The surface that the nanobody covered on the HPt domain-containing protein from Echinicola consisted of a short acidic loop and neighbouring helices, where glutamates lay beside nonpolar side chains.

Target sequence: MPNMIKSRNINMDKVHEMSEGDMEFQKELLQAIASSVEELKDRYEEAMAQRDEDLLHQARHKVRPTVTIFELRNLSQVLDEGKQIIRHDELEEKINVHHEQFLKVIDELLREIHEMNE

Starting nanobody: EVQLVESGGGVVQPGGSLRLSCAASGFTLSSGISYWYRQAAGIERELIARISSTGGIYYVDSVKGRFTISRDNSENTMYLQMNSLRAEDTGLYYCAKSTIEAIRQGIPPIWGQGTLVTVSS

Predicted starting complex, target first:
Amino acid sequence: MPNMIKSRNINMDKVHEMSEGDMEFQKELLQAIASSVEELKDRYEEAMAQRDEDLLHQARHKVRPTVTIFELRNLSQVLDEGKQIIRHDELEEKINVHHEQFLKVIDELLREIHEMNE
Amino acid sequence: EVQLVESGGGVVQPGGSLRLSCAASGFTLSSGISYWYRQAAGIERELIARISSTGGIYYVDSVKGRFTISRDNSENTMYLQMNSLRAEDTGLYYCAKSTIEAIRQGIPPIWGQGTLVTVSS
Repeated sequence: MPNMIKSRNINMDKVHEMSEGDMEFQKELLQAIASSVEELKDRYEEAMAQRDEDLLHQARHKVRPTVTIFELRNLSQVLDEGKQIIRHDELEEKINVHHEQFLKVIDELLREIHEMNE
Repeated sequence: EVQLVESGGGVVQPGGSLRLSCAASGFTLSSGISYWYRQAAGIERELIARISSTGGIYYVDSVKGRFTISRDNSENTMYLQMNSLRAEDTGLYYCAKSTIEAIRQGIPPIWGQGTLVTVSS
């Protein structure tokens, strides 16, 4: 009897639902999700390097539909935490801790997607 | 501009056959998922068949064995071959398309305007 603990990185039931039960198409959809996450990573790095709140907002906005649909809850949480860290002129150490946590969440998400594609 | 145009509808006797076409312009049918829906008077549209970019196919039970969905990527056209037609198959038939990007972003499908199929004796 499998333990049906839901991942907070990605809701695979939603991926299956949106793929309409076509497992080969599911692989294509997962790759598209991974590509959008990699684009977010790149834009986040740029925004953090420039301390550019507008660029950070645009990056969060662009990925939000995917985050919502596939219930990327860990990514959603770290993005929300990032909103306040820049606006409050936080200490450099706190900004760096947030950035490290963002990268960990991204890496875990991408690893989980890769495992599901093989 | 992106567009789907259905054709091939008409009036046919019970037991007859029709072939519907769905021509796409402004985008390709080779990616994502393509659908046929139908709508009888006073009823909500119902999915009847779909085909994915990888060739996965689904039919609703009421048409299984009688209808065949196919896609011709070189003509950018999807087809629905309808055999052994029944009076209850009467309705407006729509093709629809969701690209993989639209699916990922939760954007609704692109819809055609429909082609009427009437099965009457």

Residues are numbered sequentially along each chain, not by an antibody scheme. At the start, the binder's CDR1 and CDR2 loops faced the target from Glu20 to Glu28, while CDR3 lay across helical residues including target Phe25, Leu29, Ala32 and Thr66. All structures and binding changes in this ranked series were computed, not measured at the bench.

## Candidate 1: positions 56 and 103

With the binder replacements p.Gly56Lys in CDR2 and p.Ile103Leu in CDR3, the nanobody was expected to be a weaker binder than the start. The Gly56 backbone had hydrogen-bonded to target Asp22, and Ile103 had rested against target Met18, Phe25 and Leu29. No reliable complex was predicted, and neither replacement could be singled out.

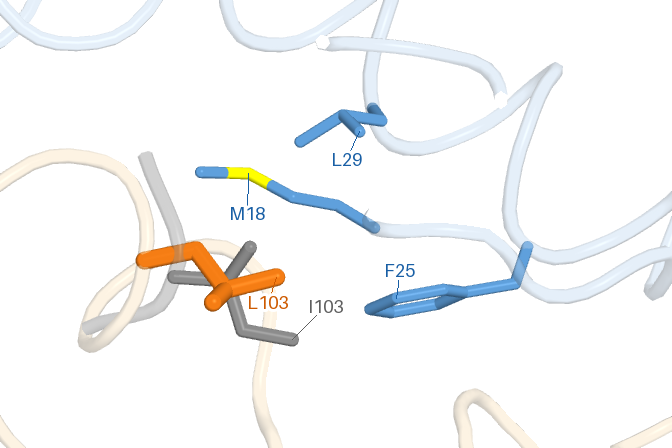
The p.Ile103Leu replacement beside target Met18, Phe25 and Leu29, with the old side chain gray, the new one orange and target residues blue. Dashes in these pictures mark polar contacts in a single prediction; the text counts only contacts that most of the models share.

## Candidate 2: positions 50 and 104

Combining p.Arg50Tyr in CDR2 with p.Arg104Tyr in CDR3 was expected to give a far weaker binder. Arg50 had formed a salt bridge with target Glu20, which neutral tyrosine cannot reproduce, and Arg104 had lain along target Ala32, Ile33, Ser36 and Thr66. The candidate's placement was uncertain, and either loss may have mattered.

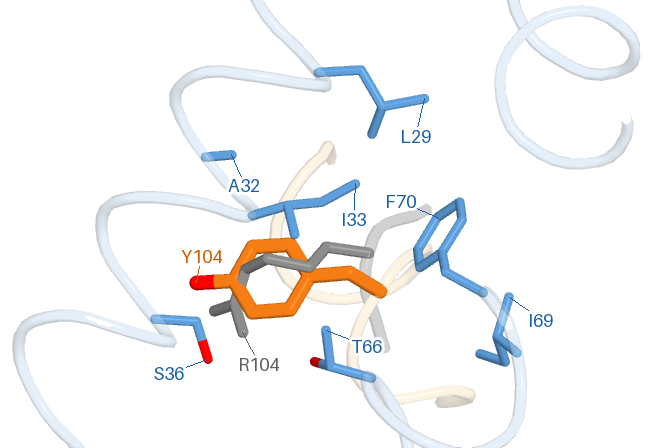
The p.Arg104Tyr replacement among target Ala32, Ile33, Ser36 and Thr66.

## Candidate 3: position 52

The CDR2 replacement p.Ser52Arg was expected to make a far stronger binder. Serine had hydrogen-bonded to target Asp22 and touched Phe25; arginine lay against target Glu24 and Glu28, forming a salt bridge with the latter. A long, positive side chain plausibly suited this acidic patch. Nearby, binder Arg50 exchanged its hydrogen bond to the target backbone at Glu20 for bonds at Met18 and Ser19. This became the best design so far.

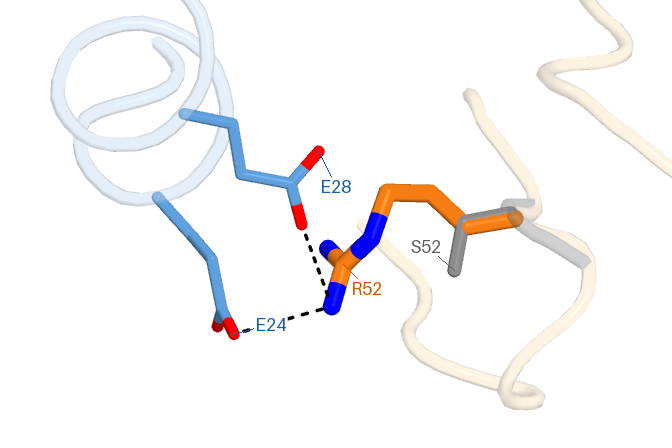
The p.Ser52Arg replacement near target Glu24 and Glu28, with the old binder superimposed on the new pose.

## Candidate 4: position 50

Against that design, p.Arg50Trp was expected to yield a much weaker binder. Besides bonding to the target backbone, Arg50 had paired with the charges of target Glu20 and Asp22. Bulky, uncharged tryptophan probably could not sustain this network, although no dependable structure emerged to show it.

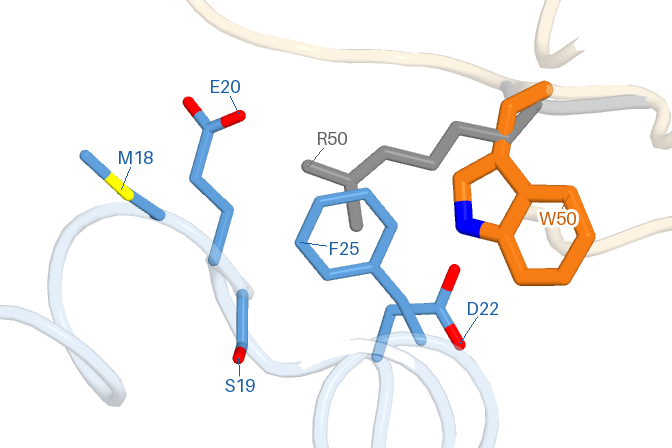
The p.Arg50Trp replacement, overlaid on the earlier pose, beside target Ser19, Glu20 and Asp22.

## Candidate 5: position 100

The candidate carrying p.Ile100Ala in CDR3 was expected to be a far weaker binder. Isoleucine had covered target Phe25, Glu28 and Leu29. The alanine variant could not be placed with confidence; presumably a methyl group buried too little of this helix.

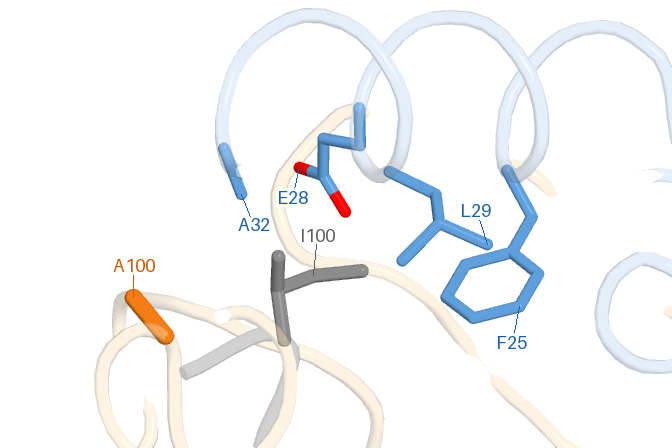
The p.Ile100Ala replacement facing target Phe25, Glu28, Leu29 and Ala32.

## Candidate 6: position 58

With p.Tyr58Arg in CDR2, a much weaker binder was expected. The tyrosine had lain over target Gly21 and Asp22. Arginine hydrogen-bonded to the loop's backbone but left target Asp22, and binder Leu47 lost contact with target Glu20. A flat ring apparently served better here than another positive charge.

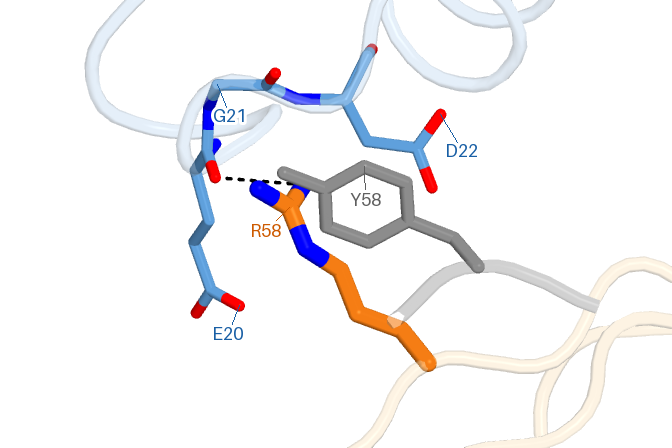
The p.Tyr58Arg replacement at target Glu20, Gly21 and Asp22.

## Candidate 7: positions 35 and 52

Together, p.Tyr35Phe in CDR1 and p.Arg52Pro were expected to produce a far weaker binder. Tyr35 had only grazed target Phe25, whereas Arg52 had held a salt bridge to target Glu28. Proline, uncharged and restrictive to the backbone, was the likelier cause, but it was not tested alone and the complex remained uncertain.

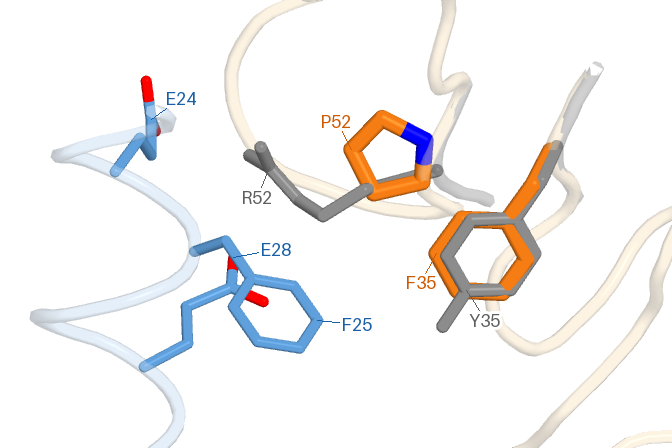
The p.Arg52Pro and p.Tyr35Phe replacements, overlaid on the earlier pose, with target Glu24, Phe25 and Glu28.

## Candidate 8: position 52

The charge reversal p.Arg52Glu was expected to give a much weaker binder. It put a carboxylate where arginine had met target Glu24 and Glu28. Repulsion was a reasonable inference, though no trustworthy arrangement was obtained.

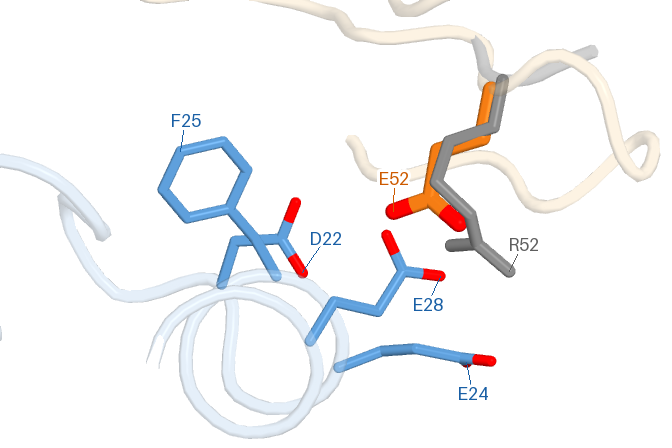
The p.Arg52Glu replacement, overlaid on the earlier pose, near target Asp22, Glu24 and Glu28.

## Candidate 9: positions 33 and 58

A candidate pairing p.Ile33Val in CDR1 with p.Tyr58Phe was expected to be a stronger binder. Binder Val33 still touched target Phe25, and Phe58 still covered target Gly21 and Asp22. These contacts did not explain the gain, nor could it be assigned to either replacement. Both were carried forward in the best design so far.

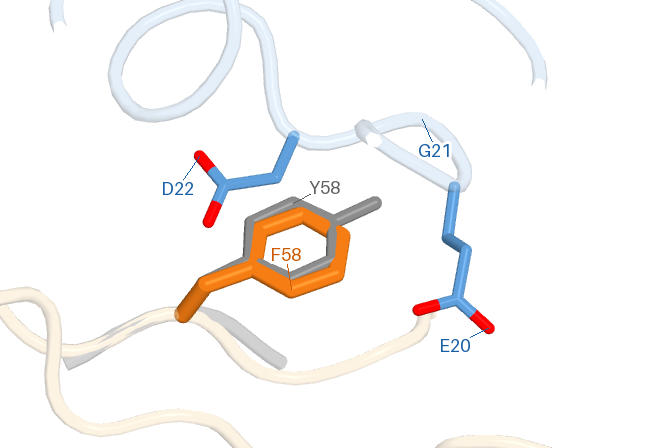
The p.Tyr58Phe replacement over target Glu20, Gly21 and Asp22.

## Candidate 10: position 52

In this new background, p.Arg52Glu was again expected to make a far weaker binder. Arg52 had now spanned target Asp22, Glu24, Phe25 and Glu28, with its salt bridge to Asp22. The variant had no reliable placement, consistent with like charges repelling.

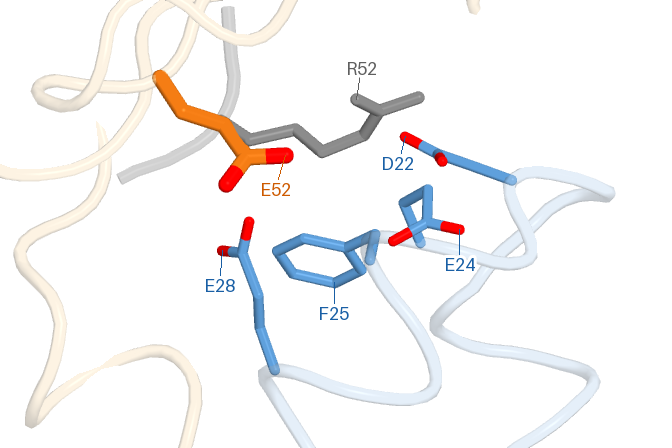
The p.Arg52Glu replacement, superimposed on the earlier pose, among target Asp22, Glu24, Phe25 and Glu28.

## Candidate 11: position 106

After p.Gly106Met in CDR3, the nanobody was expected to be a much weaker binder. Methionine leaned on target Ile69, which glycine had scarcely reached, but binder Ile100 lost contact with target Leu29 and Ala32. The added side chain may have disturbed the seating of CDR3.

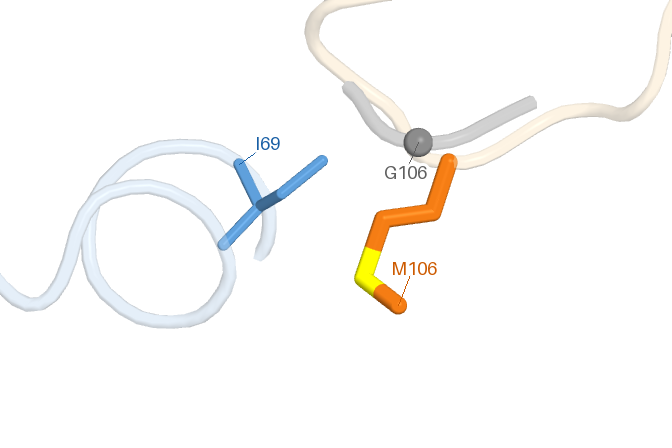
The p.Gly106Met replacement next to target Ile69.

## Candidate 12: positions 54 and 100

Introducing p.Thr54Phe in CDR2 alongside p.Ile100Tyr was expected to yield a far weaker binder. Thr54 had hydrogen-bonded to target Glu28, which a phenylalanine side chain cannot do, and Ile100 had fitted against target Phe25, Glu28, Leu29 and Ala32. Either ring might have crowded the helix, but the modelled complex was too uncertain to tell.

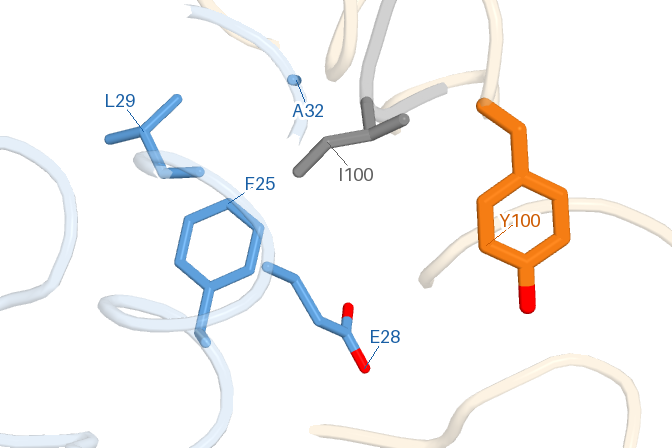
The p.Ile100Tyr replacement beside target Phe25, Glu28, Leu29 and Ala32.

## Candidate 13: position 104

With p.Arg104Leu, a stronger binder was expected. Leucine kept the contacts with target Ala32 and Ile33, left Ser36 and reached Phe70, while its backbone hydrogen-bonded to target Thr66. This largely nonpolar patch probably suited a compact hydrocarbon better than a charged group. Binder Ile103 gained contact with target Met18, and binder Gln105 with target Lys62 and Pro65, although binder Ile100 lost some of its packing. The candidate became the best design so far.

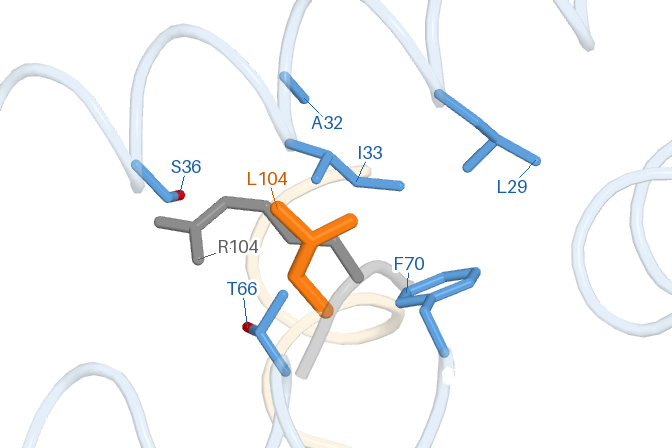
The p.Arg104Leu replacement among target Ala32, Ile33, Thr66 and Phe70.

## Candidate 14: position 33

The replacement p.Val33Phe was expected to make a far weaker binder. Valine had touched target Phe25; phenylalanine also reached target Met18, but the nanobody shifted, and its framework residues Tyr37 and Leu47 lost target Glu20. The ring seemed too large for the previous arrangement.

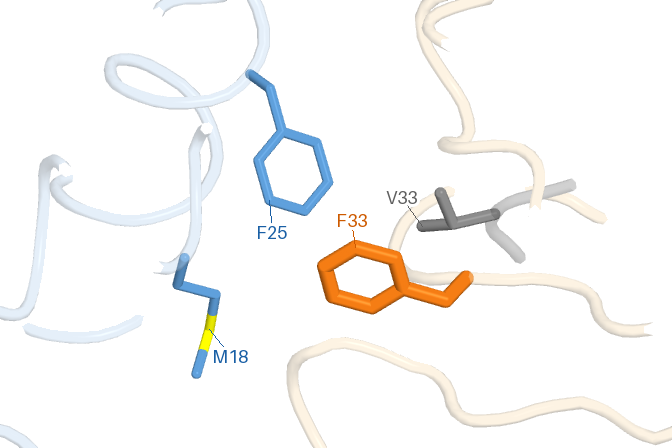
The p.Val33Phe replacement against target Met18 and Phe25.

## Candidate 15: positions 103 and 105

The CDR3 pair p.Ile103Ala and p.Gln105Glu was expected to give a weaker binder. Ala103 still met target Met18, Phe25 and Leu29, though with less surface to offer. Glu105 gave up glutamine's hydrogen bond to the target Lys62 backbone and its contact with Pro65, merely brushing target Ile69. Either change could have contributed.

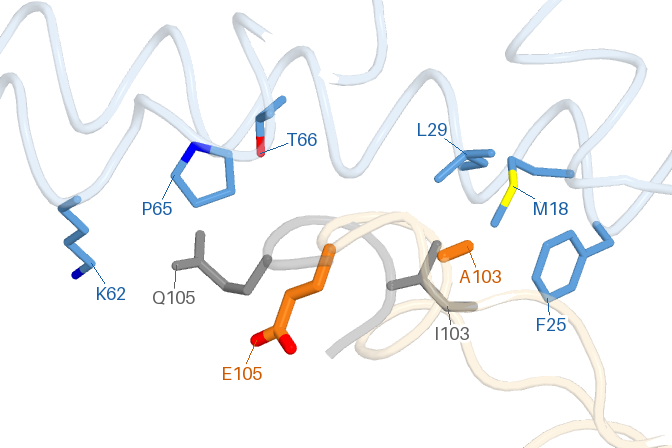
The p.Ile103Ala and p.Gln105Glu replacements with target Met18, Phe25, Leu29, Lys62 and Pro65.

## Candidate 16: position 35

With p.Tyr35Val, binding was expected to be about unchanged. Tyrosine had only skimmed target Phe25, and valine made no persistent contact, suggesting that the ring contributed little here. The replacement was not retained.

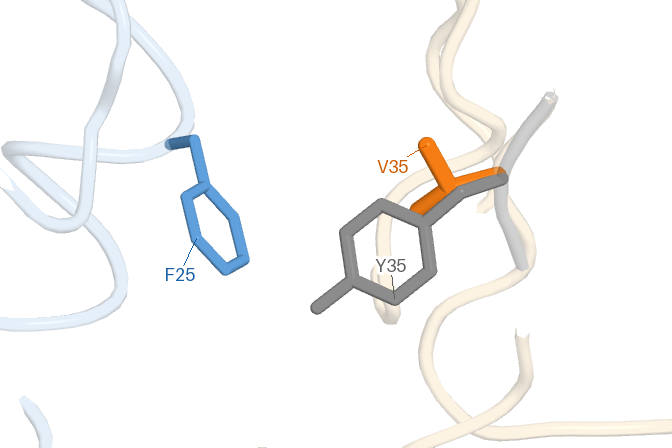
The p.Tyr35Val replacement near target Phe25.

## Candidate 17: position 33

The p.Val33Leu candidate was expected to be a comparable binder. Leucine touched target Phe25 as valine had, and seemed tolerated despite losses elsewhere, including the contact of binder Leu104 with target Phe70. Valine stayed in the best design so far.

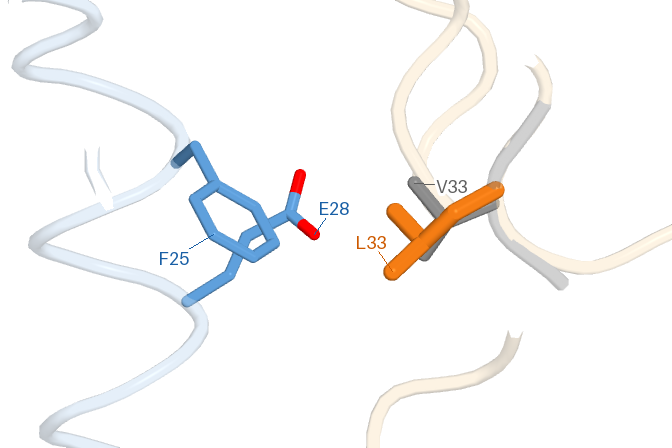
The p.Val33Leu replacement beside target Phe25 and Glu28.

## Candidate 18: position 104

From p.Leu104Tyr, a much weaker binder was expected. Tyrosine kept leucine's partners and added target Ser36, yet binder Tyr37 and Leu47 parted from target Glu20. Accommodating the ring may have cost contacts across the interface.

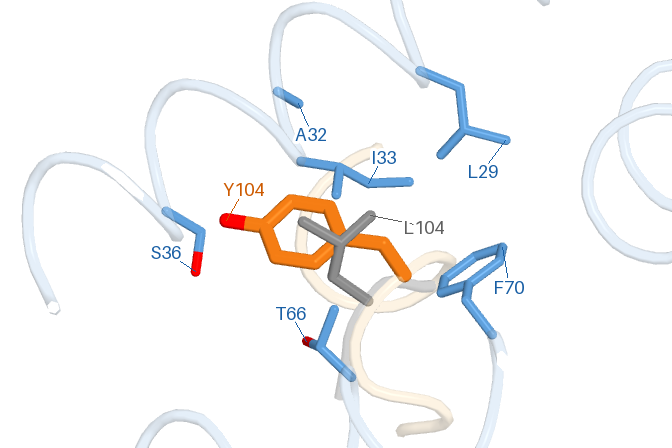
The p.Leu104Tyr replacement among target Ala32, Ile33, Ser36, Thr66 and Phe70.

## Candidate 19: positions 35 and 58

Combined, p.Tyr35Trp and p.Phe58Ile were expected to produce a far weaker binder. Trp35 grazed target Glu20 instead of Phe25, and Ile58 kept target Asp22 but lost Gly21. Binder Tyr37 and Leu47 again lost target Glu20. Added bulk at 35, the missing ring at 58, or both may have unsettled the fit against the loop.

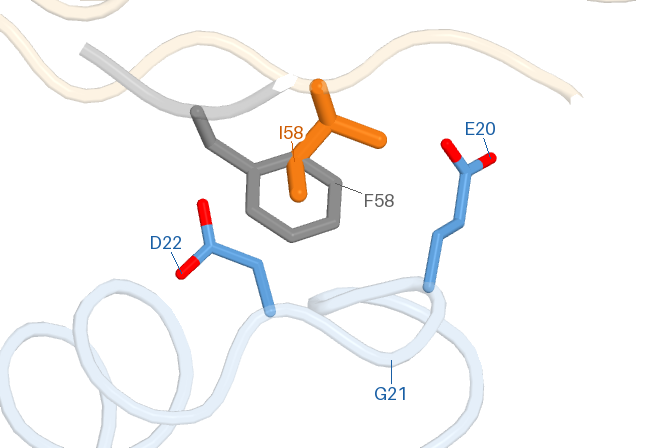
The p.Phe58Ile replacement at target Glu20, Gly21 and Asp22.

## The resulting design

Candidate 13 ranked best overall and was expected to be a far stronger binder than the start. It carried p.Ile33Val, p.Ser52Arg, p.Tyr58Phe and p.Arg104Leu, and its interface was predicted with confidence.

Final nanobody: EVQLVESGGGVVQPGGSLRLSCAASGFTLSSGVSYWYRQAAGIERELIARIRSTGGIFYVDSVKGRFTISRDNSENTMYLQMNSLRAEDTGLYYCAKSTIEAILQGIPPIWGQGTLVTVSS

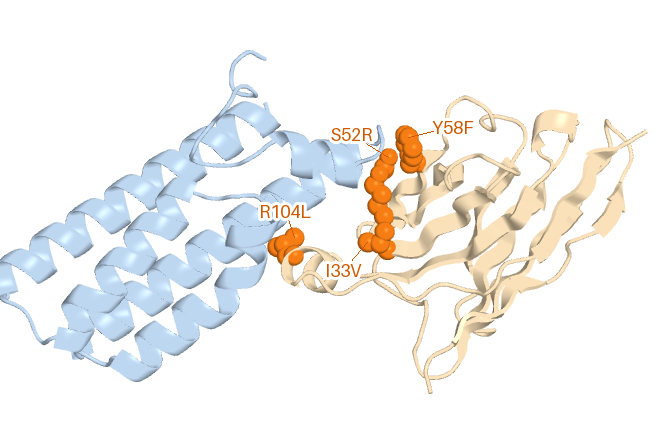
The whole final complex, with the target pale blue, the binder pale orange and side chains that differ from the start as orange spheres.

Opposite the target's acidic residues, the predictions favored arginine at binder positions 50 and 52, with an aromatic ring at 58 lying over target Gly21 and Asp22. Binder Ser53 and Thr54 supplied hydrogen bonds to target Glu28, while framework Tyr37 and Leu47 held target Glu20.

Against the nonpolar helical surface, they favored medium-sized aliphatic side chains on the binder: valine or leucine at 33, isoleucine at 100, leucine at 104 and, less certainly, isoleucine at 103. Position 35 did not need its ring. They argued against negative charge at 52, arginine at 58, truncation at 100, methionine at 106 and aromatic bulk at 33, 50 or 104, and against gaining a local contact at the expense of the framework's hold on the acidic loop.